# Mutating a nanobody against a Rap1a/Tai family immunity protein

The starting design was a 119-residue nanobody (VHH) that could not be placed with confidence on its target, a bacterial immunity protein of the Rap1a/Tai family. Nothing was measured experimentally; all structures and binding effects were computational predictions.

Target sequence: MATSIFRAITKIFLMAITGSAVADGNKLLDQCQTAVQIMDGQNNFNNIEAVKLGQCLGFAAGVKNTLMIMSVPSPVKICWPEEGVSNGQAARILHKYLKDNPQKLHEDETLLAMLSMSEAFACN

Starting nanobody: QVQLVESGGGLVQAGGTLKLSCAASGSISRFFYMAWYRQAPGKQRELVASILGSGSISYADSVKGRFTISKDNAENTLYLRMNSLKPEDTAVYYCKAARFSGNRISEYWGQGTQVTVSS

The predicted pose of the binder on its target:
């Protein structure tokens, strides 16, 4: 009895410690399941469901439009740092680029996002 | 629909200079991609130079340092300045532009302008 309770507490505790920040297909499926239900006519949804809708649609649009732009034979060049770039850092880079370039805000949003990374991580 | 019309081609001696223009019938500020391509007789059409949005410029290796691509959003015109021309640059030069139209890419081509470089 005590050993089973201890293992259950350890699993819950480890899940709480490790259950955040994993950007895998399970989280995306949950987000997009909610998004599809709303798009298919669910009329009532809470704030958590609204966030999932935005996450799914934003992710799908971002990937789709980036791939479409990359179909042209002049690819954006980016020299990623070896230590990587977090999603939070990418968001800060994008925000600064948009704030600093109000004269470009009429351009395509996906292209602006791509150029923000290319400028921040330019290849010399 | 957007129409692209190239001009500025012609006959020039090797070592010479030409400036090609591509006039658009509408605003070019919304095109995420504008480019010059060329096609020599019996060859496949090849990319010469491109601009991605307002900033990322790329050149084919064979023209790098000799050709300069630019655009003027106020005049809705794309340019290609070609210096130190070689007989190998002889081709029909085409303007290309691409933008989103809803959830699709719309691509537009000009009819081309002939460039002939004599020895």
């Amino acid at each position: 009895m005590a050993t089973s309770i201890f293992r259950a507490i350890t699993k819950i505790f480890l899940m709480a410690i490790t259950g955040s920040a994993v950007a895998d297909g399970n989280k995306l499926l949950d987000q997009c399941q909610t998004a599809v239900q709303i798009m298919d006519g669910q009329n009532n949804f809470n704030n958590i469901e609204a966030v999932k809708l935005g996450q799914c649609l934003g992710f799908a649009a971002g990937v789709k439009n980036t791939l479409m732009i990359m179909s042209v034979p002049s690819p954006v060049k980016i020299c990623w740092p070896e230590e990587g770039v977090s999603n939070g850092q990418a968001a800060r880079i994008l925000h600064k680029y948009l704030k600093d370039n109000p004269q470009k805000l009429h351009e395509d949003e996906t292209l602006l996002a791509m150029l923000s990374m290319s400028e921040a991580f330019a290849c010399n | 629909q957007v129409q692209l019309v190239e001009s500025g081609g012609g006959l020039v001696q090797a070592g010479g200079t030409l400036k090609l223009s591509c006039a658009a019938s509408g605003s070019i500020s919304r095109f995420f991609y504008m480019a010059w391509y060329r096609q020599a007789p019996g060859k496949q059409r090849e990319l010469v130079a491109s601009i991605l949005g307002s900033g990322s410029i790329s050149y084919a290796d064979s023209v790098k340092g000799r050709f300069t691509i630019s655009k003027d959003n106020a005049e809705n015109t794309l340019y290609l300045r070609m210096n130190s021309l070689k007989p190998e640059d002889t081709a029909v030069y085409y303007c290309k532009a691409a933008r989103f139209s809803g959830n699709r890419i719309s691509e537009y081509w000009g009819q081309g302008t002939q460039v002939t470089v004599s020895s």

Each trial mutated the best design so far, called the template, and was compared with it. The mutations lay in the binder's three complementarity-determining regions, CDR1 to CDR3. Residues are numbered sequentially along each chain, without an antibody numbering scheme.

Trial 1. With Leu52→Trp in CDR2, predicted engagement of the target waned. A branched aliphatic side chain gave way to a bulky indole, but neither design had a reliable placement, so no contact could explain the loss. The starting design remained the template.

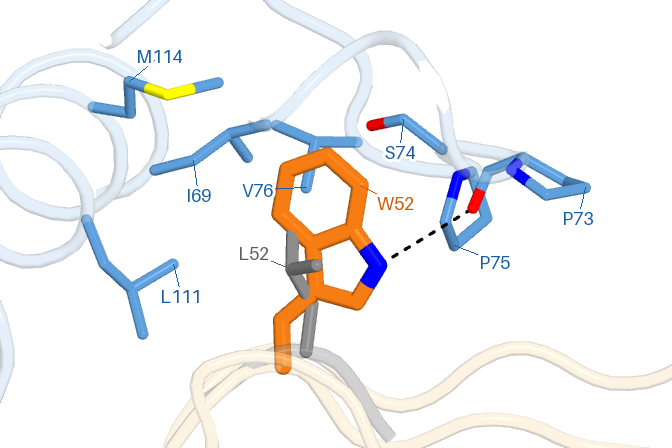
Leu52→Trp is shown with the old side chain in gray, the new one in orange and target residues, including Pro73, Pro75 and Leu111, in blue. Throughout, dashed lines are the polar contacts of just the one model drawn; the text follows the consensus of the predictions, so the two can differ.

Trial 2. Ile105→Tyr in CDR3 made the nanobody a poorer predicted binder than the template. Adding an aromatic ring and a hydroxyl left the binding geometry unresolved, and the mutation was dropped.

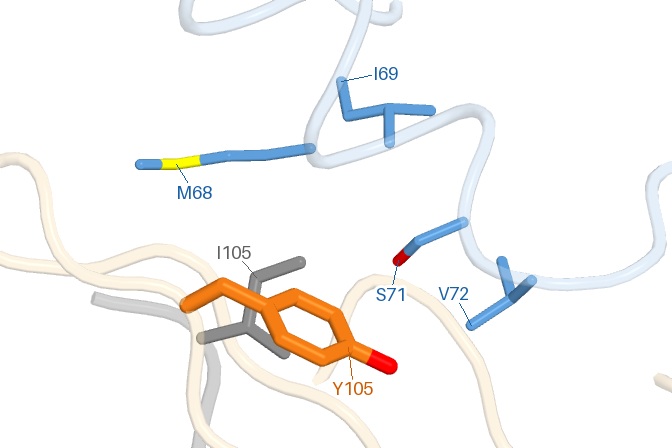
Ile105→Tyr is shown with target Met68, Ile69, Ser71 and Val72.

Trial 3. Leu52→Phe + Ser58→Arg, both in CDR2, produced looser predicted binding. A ring and a positive charge arrived together, with no dependable contacts to interpret, so neither could be blamed alone. Both were discarded.

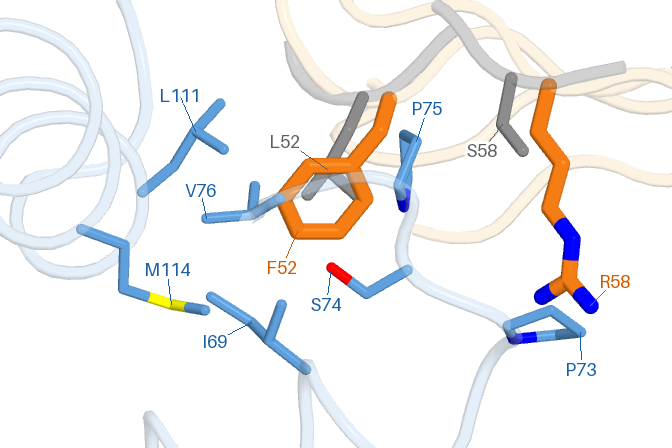
Leu52→Phe + Ser58→Arg is shown with target residues including Pro73, Ser74, Pro75 and Leu111.

Trial 4. Modelled engagement weakened with Phe100→Val in CDR3. Exchanging the ring for a small branched side chain still gave the binder no clear seat on the target, and the template kept its phenylalanine.

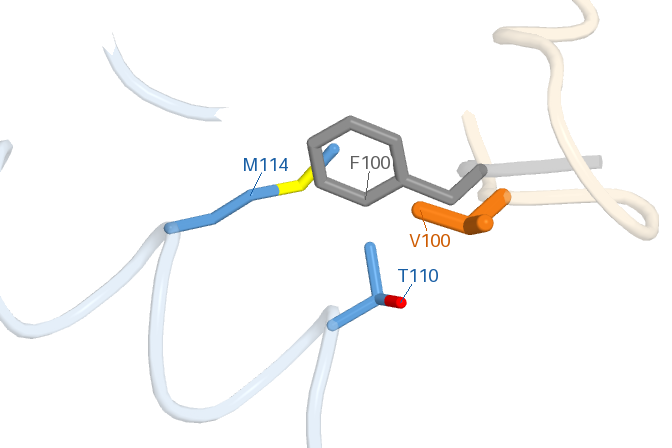
Phe100→Val is shown with target Thr110 and Met114, the old binder laid onto the new pose.

Trial 5. Phe32→Asp in CDR1 made the nanobody a poorer binder in the prediction. It replaced a hydrophobic ring with a short carboxylate, which is generally costly to bury, though the placement was too uncertain to show whether that mattered here. The template was unchanged.

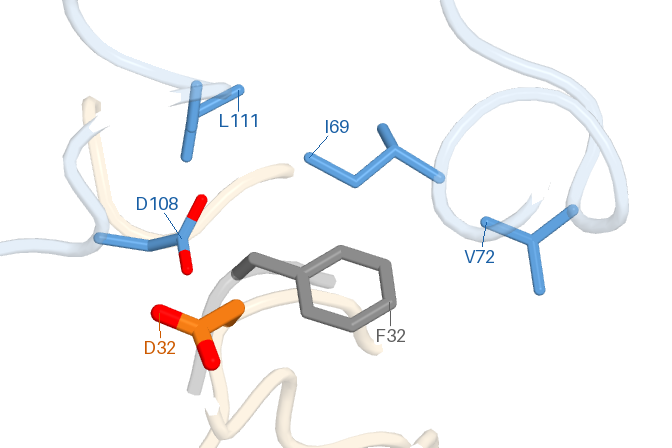
Phe32→Asp is shown with target Ile69, Val72, Asp108 and Leu111.

Trial 6. Ile105→Arg produced looser computed binding than the template. With a long, positively charged side chain in place of a compact hydrophobic one, CDR3 still had no trustworthy contacts to account for the result. The mutation was set aside.

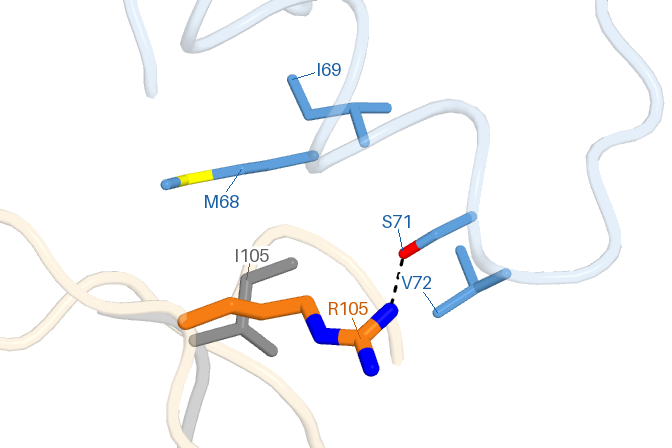
Ile105→Arg is shown with target Met68, Ile69, Ser71 and Val72.

Trial 7. With Leu52→Tyr + Gly55→Leu in CDR2, predicted engagement intensified, and the binder took up a credible pose for the first time. Its Tyr52 formed a hydrogen bond to the backbone of target Pro73 and lay against target Pro75 and Leu111. Its Leu55, where glycine had offered no side chain, nestled among target Lys104, Glu107, Leu111, Leu112 and Leu115. A leucine plausibly suited this leucine-rich helical patch, while tyrosine offered the neighboring loop both a flat ring and a polar group. The trial did not separate their contributions, and both entered the template.

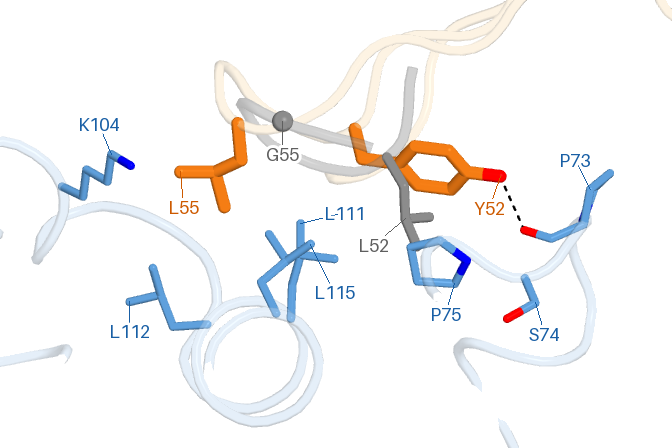
Leu52→Tyr + Gly55→Leu is shown with target residues including Pro73, Pro75, Leu111, Leu112 and Leu115.

Trial 8. Tyr52→Val + Ala98→Pro, in CDR2 and CDR3, made the nanobody a far poorer predicted binder. In the template, Tyr52 had linked the target's Pro73 and Pro75 to its Leu111, while binder Ala98 only grazed target Val72. The variant could no longer be placed reliably. Valine lacked the reach and hydroxyl of tyrosine, and proline may have distorted the base of CDR3, so either or both could have been responsible. Neither was kept.

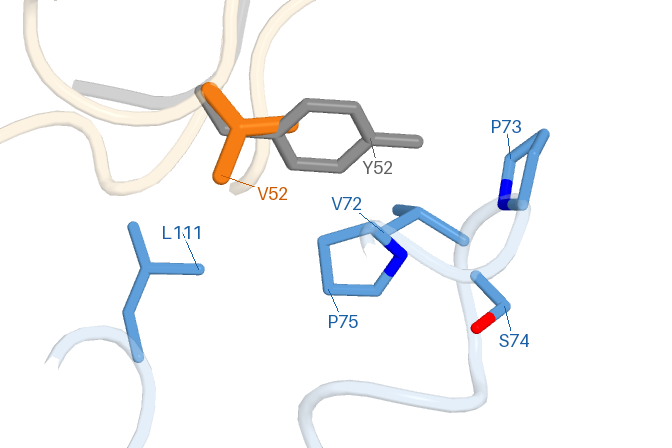
Tyr52→Val is shown with target residues including Pro73, Pro75 and Leu111, the variant laid onto the earlier design's pose.

Trial 9. Phe100→Lys in CDR3 produced tighter predicted binding. The phenylalanine had rested against target Met68, Ile69 and Asp108, presenting an uncharged ring to an acid. Lysine lay along target Asn65 and Met68 and formed a salt bridge with Asp108. It probably suited this mixed surface because its carbon stem preserved some packing while its tip paired with the charge. Elsewhere, binder Phe32 gained contact with target Val72, and binder Asn103 gained a hydrogen bond to target Lys64. Lys100 joined the template.

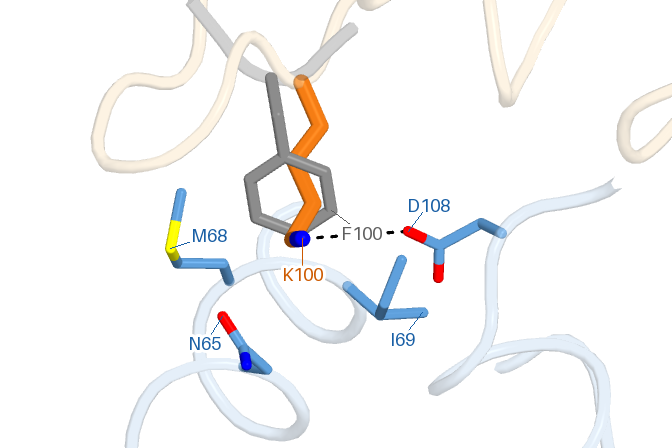
Phe100→Lys is shown with target Asn65, Met68, Ile69 and Asp108.

Trial 10. With Ser58→His in CDR2, modelled engagement persisted essentially unchanged. Serine had made no lasting contact, whereas the longer histidine formed a hydrogen bond to the backbone of target Pro75. The new bond brought no evident benefit, perhaps because it merely replaced bonds to water. The template kept Ser58.

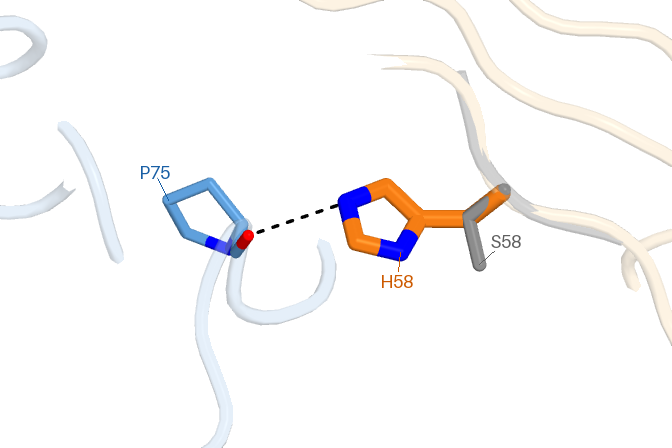
Ser58→His is shown with target Pro75.

Trial 11. Ile105→Tyr, tried again on the current template, made the nanobody a better predicted binder. Isoleucine had touched only target Met68; tyrosine kept that contact and extended to target Ser71, while binder Lys100 gained packing against target Ile69. The broad ring likely covered more of this helix, and aromatic rings generally pair well with methionine. The same mutation had been unfavorable in trial 2, suggesting that its value depended on the mutations adopted since. Tyr105 was carried forward.

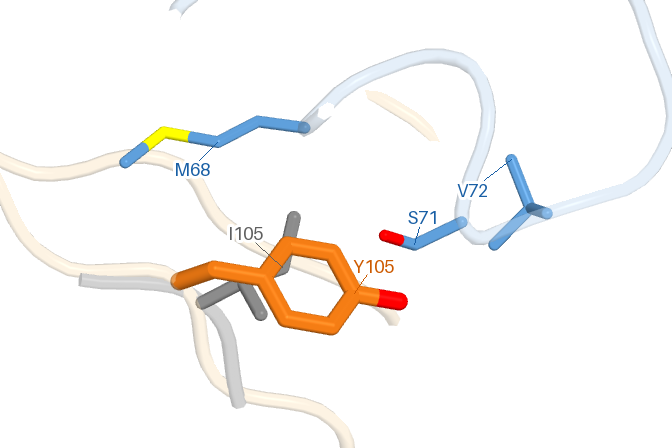
Ile105→Tyr is shown with target Met68, Ser71 and Val72.

Trial 12. Arg30→Ser + Ser56→Ile, in CDR1 and CDR2, produced predicted binding about equivalent to the template's. Neither side chain at binder position 30 held a contact with the target. Ser56 had only brushed target Pro75 and Leu115, and isoleucine settled more fully against both. This added hydrophobic contact did not translate into a gain for the pair, and the template stayed as it was.

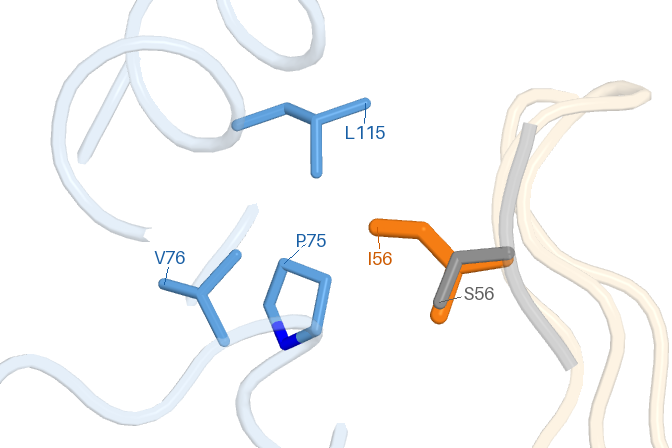
Ser56→Ile is shown with target Pro75, Val76 and Leu115.

Trial 13. With Phe32→Leu + Tyr105→Phe, in CDR1 and CDR3, computed engagement waned. Binder Phe32 had leaned on target Ile69 and Val72; leucine kept Ile69 but exchanged Val72 for Asp108 and Leu111. Binder Phe105 retained target Met68 and Ser71 and added Val72, while binder Lys100 lost its contact with target Ile69. Touching more residues therefore did not help. The loss of the ring at position 32 or of the hydroxyl at 105 may have mattered, but the two effects could not be separated, and both mutations were dropped.

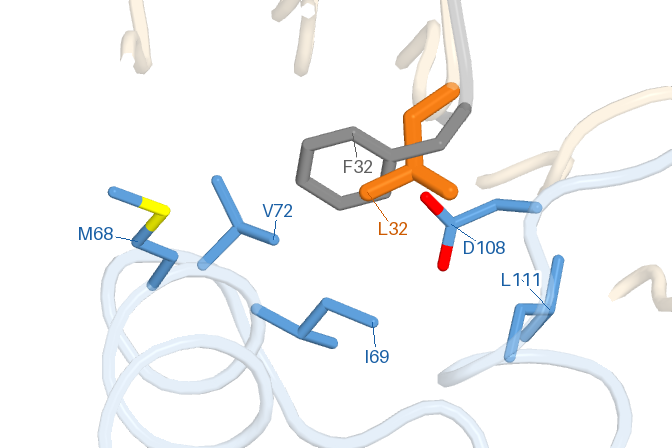
Phe32→Leu is shown with target Met68, Ile69, Val72, Asp108 and Leu111.

Trial 14. Phe32→Ala made the nanobody a far poorer binder in the prediction. The ring that had covered target Ile69 and Val72 was cut back to a methyl group, and the binder no longer had a well-defined position. Together with the aspartate and leucine trials, this suggested that the site called for a large hydrophobic side chain, possibly an aromatic one. Phe32 stayed in the template.

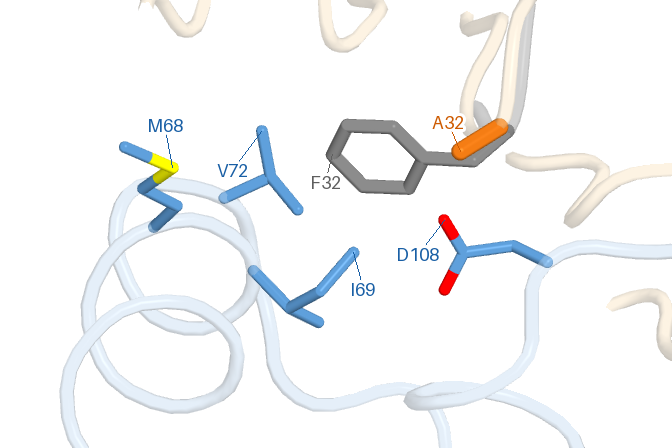
Phe32→Ala is shown with target Met68, Ile69, Val72 and Asp108.

Trial 15. Ser58→His, repeated with Tyr105 now in the binder, again produced roughly equivalent modelled binding. Where serine had no stable contact, histidine this time only skimmed target Pro75, without the earlier hydrogen bond. The position appeared to lie at the rim of the interface, and serine was retained.

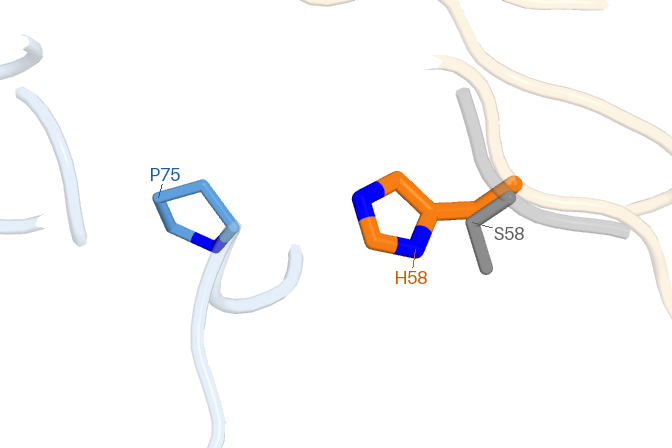
Ser58→His is shown beside target Pro75.

Trial 16. Predicted engagement weakened with Lys100→Leu in CDR3. Lysine had lain against target Asn65, Met68, Ile69 and Asp108, forming a salt bridge with the last. Leucine preserved only the contacts with hydrophobic Met68 and Ile69. Since phenylalanine had also fared less well than lysine, the charge pair was the likeliest source of the advantage. The template kept Lys100.

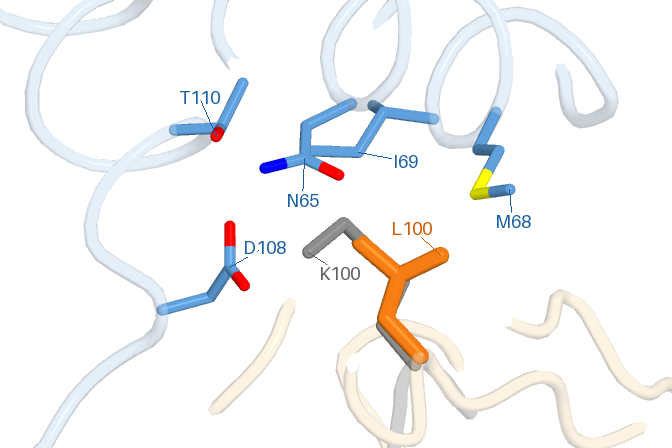
Lys100→Leu is shown with target Asn65, Met68, Ile69, Asp108 and Thr110.

Trial 17. Arg30→Ser on its own left the nanobody an approximately equivalent predicted binder. Neither arginine nor serine made a persistent contact from this CDR1 position, which probably explained why removing a charge mattered so little. The mutation was not adopted.

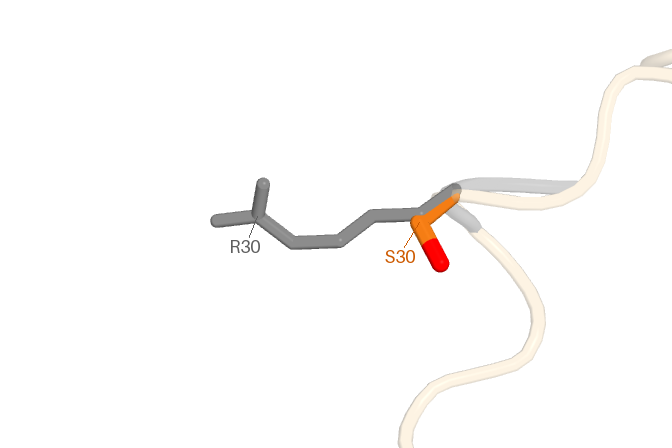
Arg30→Ser is shown with no target residue close enough to be drawn.

The best design overall was the template from trial 11, carrying Leu52→Tyr + Gly55→Leu + Phe100→Lys + Ile105→Tyr. It was predicted to bind far better than the starting design, although its interface was modelled with only moderate confidence.

Final nanobody: QVQLVESGGGLVQAGGTLKLSCAASGSISRFFYMAWYRQAPGKQRELVASIYGSLSISYADSVKGRFTISKDNAENTLYLRMNSLKPEDTAVYYCKAARKSGNRYSEYWGQGTQVTVSS

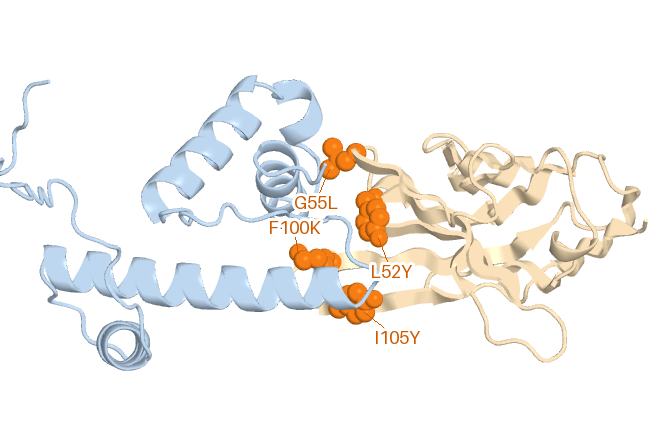
The whole final complex is shown with the target in pale blue, the binder in pale orange and the side chains that differ from the start as orange spheres.

The predictions favored a binder that covered the target's hydrophobic helical surfaces and adjoining proline-containing loop while meeting the nearby charges. In CDR2, they favored the pairing of Tyr52, hydrogen-bonded to the backbone of target Pro73 and Ser74, with an aliphatic Leu55 against target Leu111, Leu112 and Leu115. In CDR1, they favored a large hydrophobic ring, Phe32, over target Ile69 and Val72. In CDR3, they favored a long, positive Lys100 reaching target Asp108 and, once the other mutations were present, an aromatic Tyr105 on target Met68 and Ser71.

Supporting contacts came from binder residues that were never mutated: Tyr33 and Leu47 lay against target Pro73, while Ser54 and Asn103 formed hydrogen bonds to target Glu107 and Lys64, respectively. The mutations tried at binder positions 30, 56 and 58 offered no predicted gain. The changes to avoid, by these predictions, were a small or acidic residue at binder position 32, a purely hydrophobic one at 100, and valine at 52 combined with proline at 98.